# Design review of a minibinder against EACC1

The target was effector-associated constant component EACC1, from Pseudonocardiaceae.

Target sequence: MIGKVWLLAQNEVHVAVVSDDHVLDSRSLLTALHDDDLRGLTPTLQRGDLDPENLGIVDEVIRMTVNPEVGAALAGALTTWLTTRRRAIRLRVKRRGKELELEAGSPRDAARIMDQIKDFLDEE

Starting binder sequence: SKLDQFRRFARAMIRALGNPRLRARLRAEAERLGEEIRSLPDPDARERAMKRAQRRLFEIVADELDRDDRD

This is the structural model for those sequences.
């Protein structure tokens, strides 16, 4: 039986921050995700490959493994972080070849964004 | 449990905040809301209370950020 093992291996999530200072913002988000209550995520910061057509661009991506026990807490942390920056920031969340892009217009968007992330993480 | 889920959510949410005063305020409110959830005997009531508590925490953050220009 390999179905459960496949789901765990496929629960890798990548988060990229798109902002005017994505290096600083990625480090801020990584710090928020390094928490004892999110310990199962094992978030690591990784540099994206340079695109030869976009010289000098270095993207940072937060890689983590999400299990059902911490999915809601992760969604809460991402939502809170995004909606409290007070700057134009987008998050790109990738899982299983699918991508969710999030942008908050105000802190009042938090409940909607929370639901979007939870639904995305629960997709099969 | 629903209480454990709420407490984990609240701590992760609070960790993501940058404002120390807001973190302290949310920590206090999350403790109060957690006790409210604990006091309920019915699993469905606890589920509803947890969802209300999550929304309440987000509302506090939004209200505080709207007051950022306090005179």

All structures and outcomes here were predicted by computer, and none has been tested experimentally.

## The central contacts and their charged flanks

Round 1 put histidine in place of the binder's Phe58 and glutamate in place of Asp63, both on helix 3. Phe58 had rested against the target's Thr79, Ala110 and Met114, and Asp63 had formed a salt bridge with its Arg108. The result was a poorer predicted binder than the starting design and could not be placed reliably on the target. A polar histidine may suit that largely nonpolar patch badly, though its effect was not isolated.

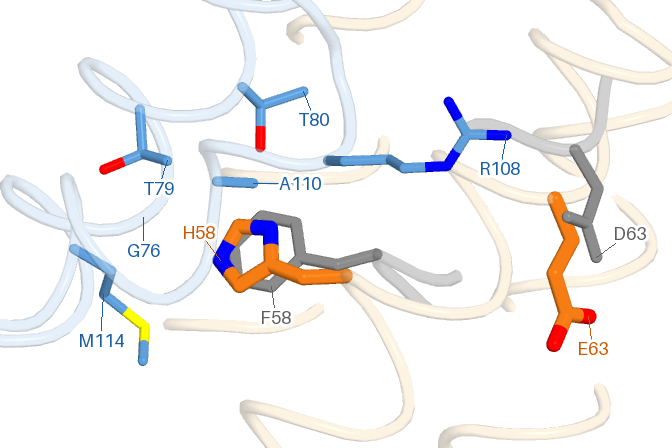
Histidine in place of Phe58 and glutamate in place of Asp63, with old side chains gray, new ones orange and target residues, including Arg108 and Met114, blue. Here and below, any dashes link polar atoms that lie close in one sampled model; the text goes by what most predictions agree on, which may be fewer bonds.

Round 2 tried glutamate in place of Phe9 on helix 1 and tryptophan in place of Glu59 on helix 3. Phe9 had lain against target Gly76 and Met114, while Glu59 had only grazed target Arg108. Computed binding went down sharply, leaving no dependable binding arrangement. Exchanging a hydrophobic ring for a charge was a plausible cause.

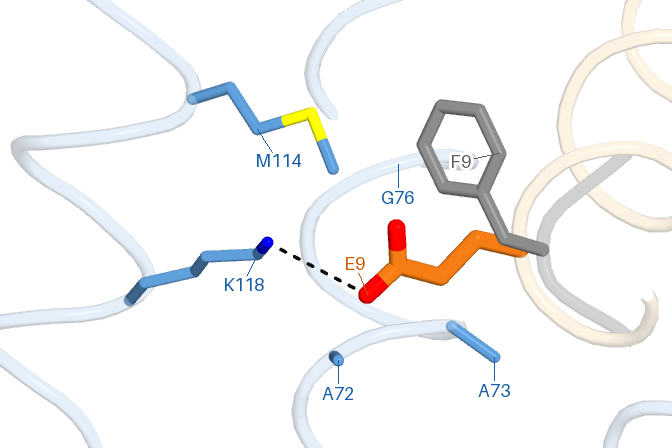
Glutamate in place of Phe9, near target Ala72, Gly76 and Met114.

In round 3, lysine went in place of Phe9, beside target Gly76 and Met114, and methionine in place of Arg11, which had paired with target Asp37. The modelled interface deteriorated badly, and the binder's position became uncertain. Lysine may have been costly to bury, but the removal of the salt bridge could not be judged separately. The starting design remained the current lead.

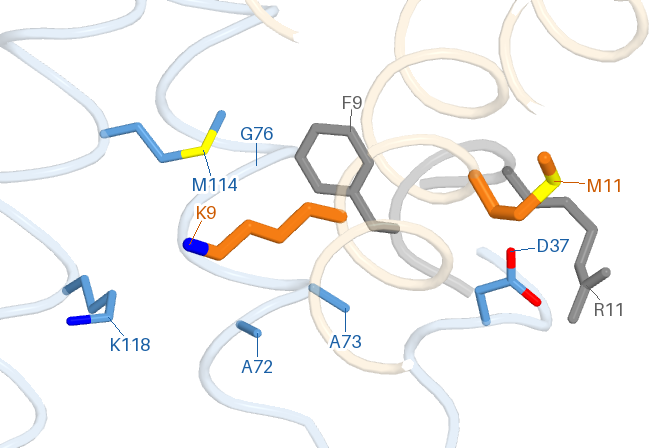
Lysine in place of Phe9 and methionine in place of Arg11, with target Asp37, Gly76 and Met114.

Round 4 placed arginine in place of Asp4 and tyrosine in place of Arg8, early in helix 1. Asp4 had had no consistent partner, and Arg8 had touched target Asp37, Val70 and Ala73. This was a much better predicted binder and became the current lead. Arg4 formed a salt bridge with target Glu69, Tyr8 settled against target Leu38, Glu69 and Val70, and the binder's Arg11 gained a bridge to target Asp35, although its Asp68 lost one to target Arg86. An aromatic ring on a partly hydrophobic surface and better matched charges could each have helped.

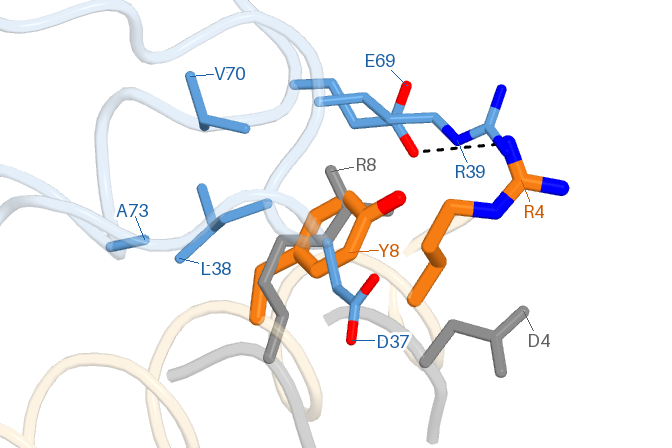
Arginine in place of Asp4 and tyrosine in place of Arg8, with target Leu38, Glu69 and Val70.

Round 5 introduced serine in place of Arg11, which had bridged to target Asp35 and Asp37, and histidine in place of Gln54, a helix 3 residue that had brushed target Ala72 and Met114. Computed binding fell far below that of the current lead. Ser11 found no lasting partner, His54 only skimmed target Met114, and the binder's Tyr8, Ala12 and Arg15 lost contacts too. Helix 1 seems to have become less well seated, through either mutation or both.

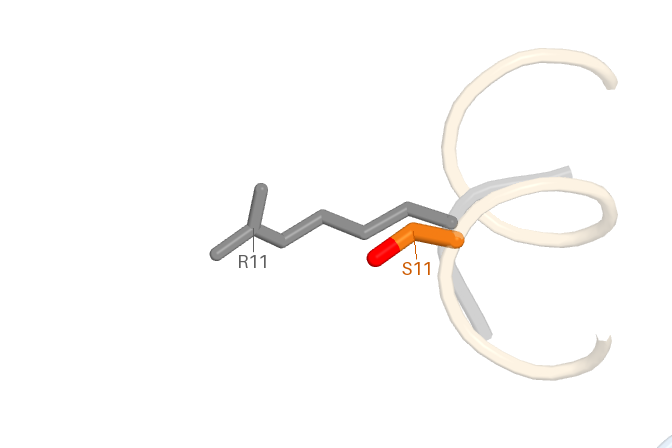
Serine in place of Arg11, with the earlier binder superimposed on the new pose.

For round 6, the mutations were tryptophan in place of Phe9, still against target Gly76 and Met114, and histidine in place of Val61, which had lightly touched target Thr84. They gave a far poorer predicted binder with no trustworthy placement. The larger indole may not fit so close to the target's helix, though histidine could also have disturbed binder helix 3.

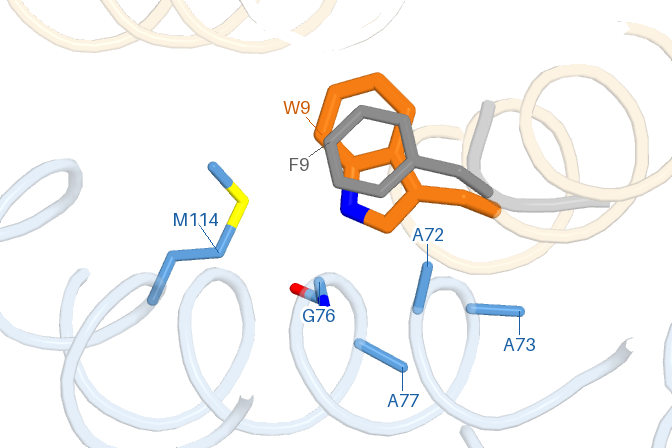
Tryptophan in place of Phe9, beside target Ala73, Gly76 and Met114.

Round 7 combined tryptophan in place of Tyr8 with valine in place of Phe9. The tyrosine had covered target Leu38, Glu69 and Val70, and the phenylalanine target Gly76 and Met114. The modelled interface deteriorated greatly. Trp8 lay on target Val70 and Ala73, away from Leu38, while Val9 kept only Gly76. Valine was probably too short to reach the methionine, and the shifted ring at position 8 may have added to the loss.

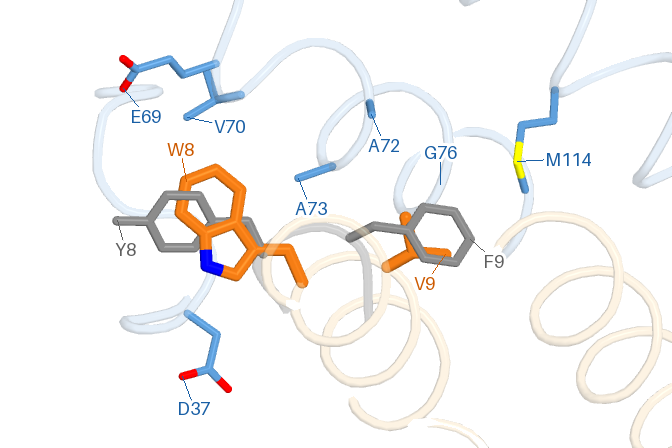
Tryptophan in place of Tyr8 and valine in place of Phe9, with target Val70, Gly76 and Met114.

Round 8 made a single mutation, glutamine in place of Ala12, whose methyl group had met target Ala73. Computed binding dropped steeply, and no reliable complex emerged. The likely reason is that binder and target helices pass too close here to admit a long polar side chain.

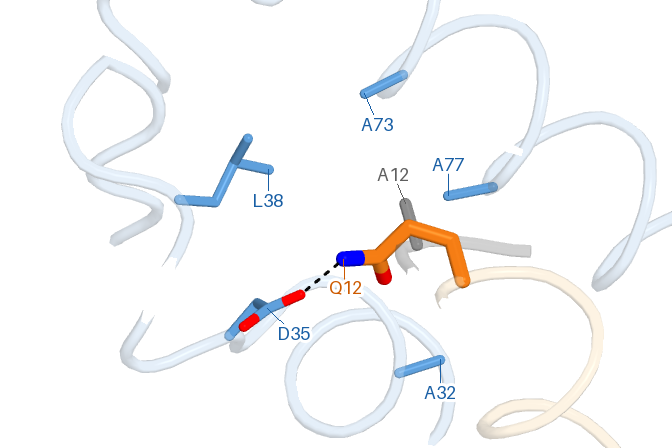
Glutamine in place of Ala12, among target Leu38, Ala73 and Ala77.

Round 9 put tyrosine in place of Asp63 and alanine in place of Leu65, toward the end of helix 3. Asp63 had paired with target Arg108; Leu65 had contacted target Thr84 and Pro107 and made a backbone hydrogen bond to Arg86. The design was a much poorer predicted binder. Tyr63 made no stable contact, Ala65 retained only Pro107, and the binder's Ala62 parted from target Arg108. Losing nonpolar bulk and a charge pair together probably loosened this end.

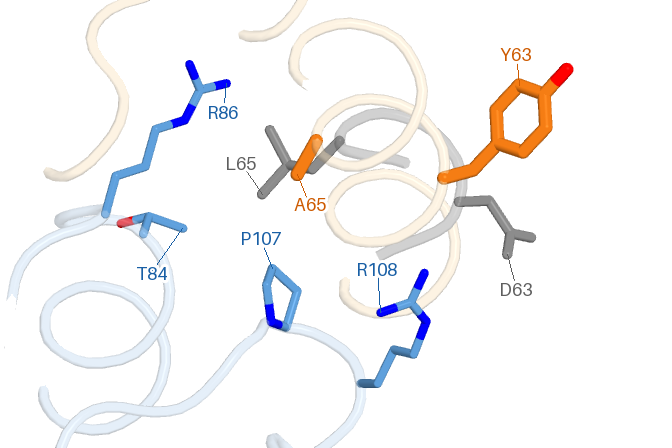
Tyrosine in place of Asp63 and alanine in place of Leu65, with target Thr84, Pro107 and Arg108.

## Helix 1 along the target's Asp35 loop and Gly76 helix

Round 10 brought glycine in place of Ala12, next to target Ala73, and asparagine in place of Arg15, which had bridged to target Asp35 and hydrogen bonded to the target backbone at Thr31 and His34. The modelled interface improved, and both mutations were carried forward. Gly12 lightly touched target Ala73, Gly76 and Ala77, and Asn15 hydrogen bonded to Asp35. The binder's Phe9 also reached target Ala75, and its Met13 shifted from target Thr80 to Gly76. Smaller side chains may have let the helix sit closer, but neither mutation was tested alone.

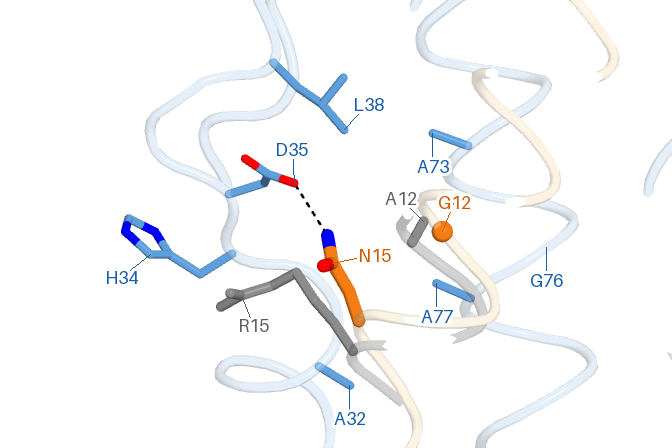
Glycine in place of Ala12 and asparagine in place of Arg15, with target Asp35, Ala73 and Gly76.

Round 11 tested leucine in place of Phe9, which by then spanned target Ala72, Ala75, Gly76 and Met114, and isoleucine in place of Asn15, the hydrogen bond partner of target Asp35. Computed binding went down. Leu9 kept only Ala72 and Met114, and Ile15 leaned on target Leu33 and Asp35 without the hydrogen bond. Thinner coverage of the target helix or a nonpolar group beside a carboxylate could explain the decline.

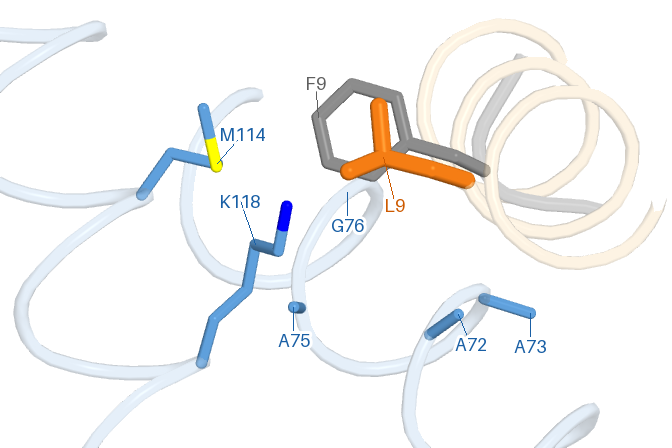
Leucine in place of Phe9, near target Ala72, Ala75, Gly76 and Met114.

The only mutation in round 12 was aspartate in place of Arg11, which had bridged to target Asp35 and Asp37 and touched Leu38. Computed binding was essentially unchanged, and the current lead kept arginine. Asp11 lay against target Arg39, while the binder's Asn15 traded target Asp35 for the backbone of Ala32 and His34. This loop carries both charges and apparently offered alternative partners, so a positive charge at position 11 looked dispensable.

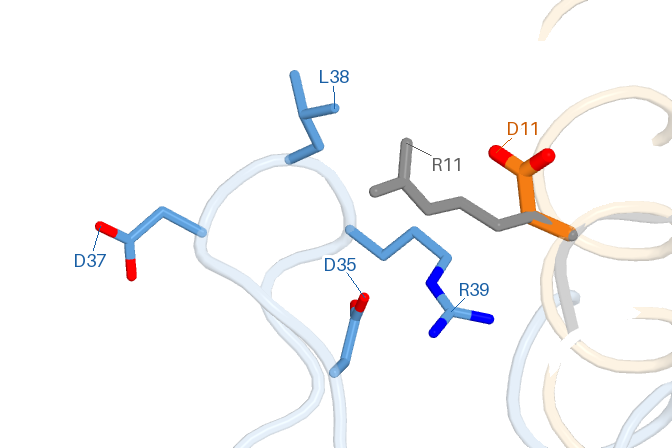
Aspartate in place of Arg11, with target Asp35, Asp37, Leu38 and Arg39.

## The target's Met114 patch and the edges of the interface

Round 13 put leucine in place of Phe58, which had pressed against target Thr79, Thr80, Ala110 and Met114. Computed binding went up, making this the current lead. Leu58 held only Ala110 and Met114, but on helix 1, Gln5 gained contact with target Pro68 and Glu69, and Tyr8 hydrogen bonded to the backbone of target Arg39. A smaller side chain that remained hydrophobic may have let the whole binder settle more favorably.

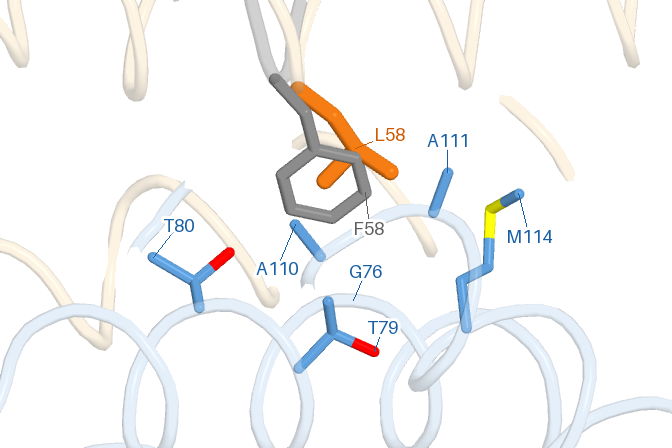
Leucine in place of Phe58, among target Thr79, Thr80, Ala110 and Met114.

Round 14 paired glutamate in place of Phe9 with glycine in place of Leu65. Phe9 had covered target Ala72, Ala75, Gly76 and Met114, and Leu65 target Thr84 and Pro107. A poorer predicted binder resulted. Glu9 touched target Ala72 and formed a salt bridge with Lys118, while Gly65 kept just the backbone hydrogen bond to target Arg86. The new charge pair apparently could not repay the hydrophobic contact lost at both sites.

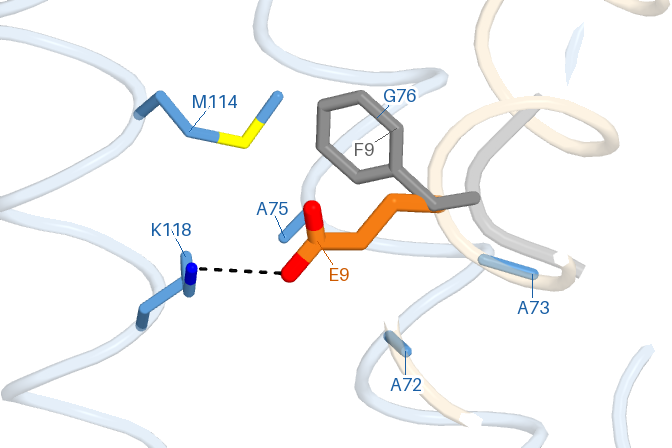
Glutamate in place of Phe9, with target Ala72, Met114 and Lys118.

In round 15, glutamate went in place of both Asp63 and Asp66, each a salt bridge partner of target Arg108. The modelled interface held about level, and neither mutation was kept. Glu66 preserved its bridge, whereas Glu63 had no regular contact, suggesting that Arg108 did not need both acids.

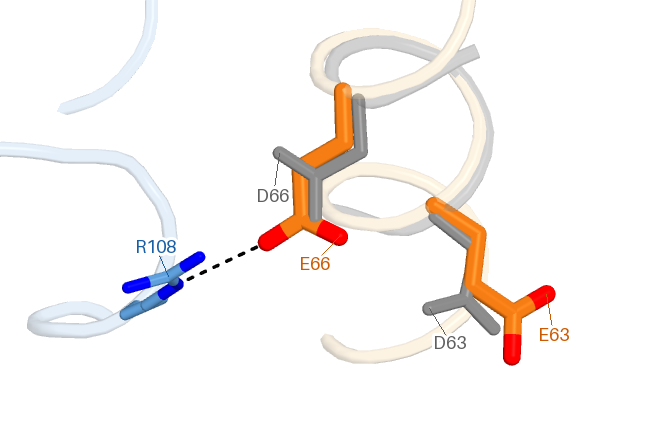
Glutamate in place of Asp63 and of Asp66, beside target Arg108.

Round 16 used methionine in place of Gln5, which had touched target Pro68 and Glu69, and lysine in place of Phe9, on its patch around target Gly76 and Met114. The modelled interface deteriorated. Met5 kept the glutamine's partners; Lys9 reached target Ala72 and Met114 but missed Ala75 and Gly76, and the binder's Tyr8 lost part of its hold. A flexible charged chain was probably an inadequate substitute for the flat ring.

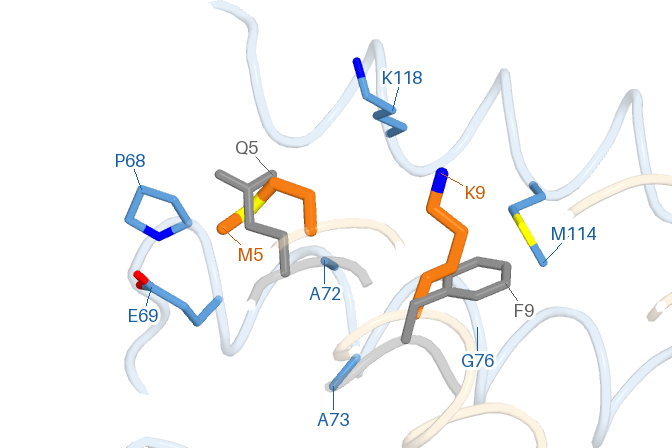
Methionine in place of Gln5 and lysine in place of Phe9, with target Pro68, Glu69, Ala72 and Met114.

Round 17 set glutamate in place of Asp63, paired with target Arg108, and isoleucine in place of Leu65, which had engaged target Thr84, Arg86 and Pro107. This was a comparable predicted binder, so the current lead stood. Glu63 again lacked a steady partner, and Ile65 touched only Pro107. The contacts alone do not explain why this differed from round 9, though isoleucine did preserve hydrophobic bulk.

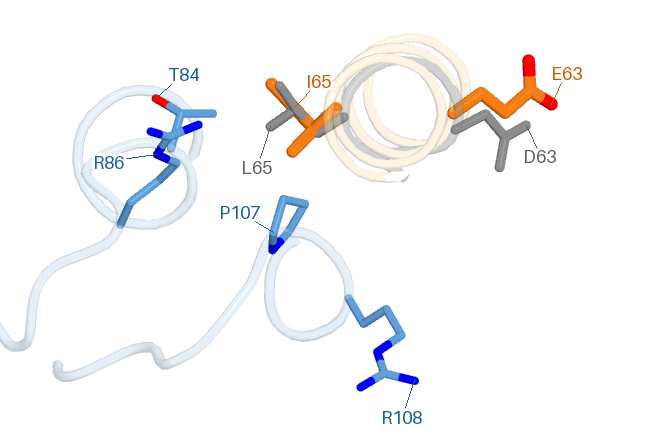
Glutamate in place of Asp63 and isoleucine in place of Leu65, with target Thr84, Pro107 and Arg108.

Round 18 put aspartate in place of Arg4, which had bridged to target Glu69, and phenylalanine in place of Ala62, which had rested on target Pro107 and Arg108. Computed binding hardly moved, and the mutations were not adopted. Asp4 sat near the like charge of Glu69, Phe62 kept the alanine's partners, and the binder's Asp63 and Asp66 lost their bridges to Arg108. Either these salt bridges mattered little or the larger ring offset their loss.

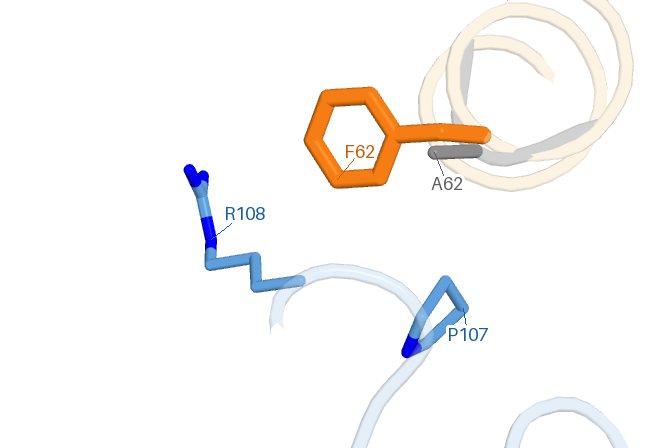
Phenylalanine in place of Ala62, against target Pro107 and Arg108.

## The interface as a whole

The best design came from round 13 and was a far better predicted binder than the start. It carried Arg4, Tyr8, Gly12, Asn15 and Leu58 as its mutations.

Final binder sequence: SKLRQFRYFARGMINALGNPRLRARLRAEAERLGEEIRSLPDPDARERAMKRAQRRLLEIVADELDRDDRD

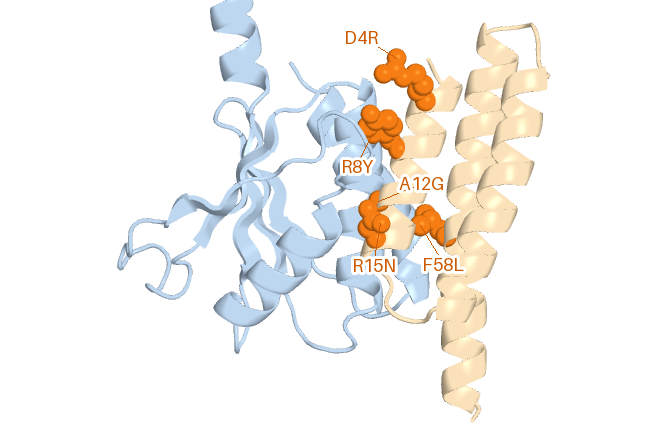
The final complex, with the target pale blue, the binder pale orange and side chains that differ from the start as orange spheres.

The predictions favor a binder that lays helix 1 closely along the target's Ala72 to Ala77 stretch, with phenylalanine at position 9 spanning target Gly76 and Met114. Every replacement of Phe9, whether charged, smaller or larger, came with lower computed binding, although always alongside another mutation. Position 12 appears to need a very small residue, glycine or alanine. Tyrosine at position 8, between target Leu38 and Val70, and asparagine at position 15, facing target Asp35, each belonged to a favorable pair of mutations.

On helix 3, the predictions prefer leucine to phenylalanine at position 58, against target Ala110 and Met114, and appear to favor leucine or isoleucine at position 65, against target Pro107. Charged positions were more forgiving, since salt bridges from binder positions 4, 11, 63 and 66 were each lost in some design with little change in computed binding. The changes to avoid are charged or polar groups on the central hydrophobic patch, bulk at position 12 and, less certainly, very small side chains at position 65.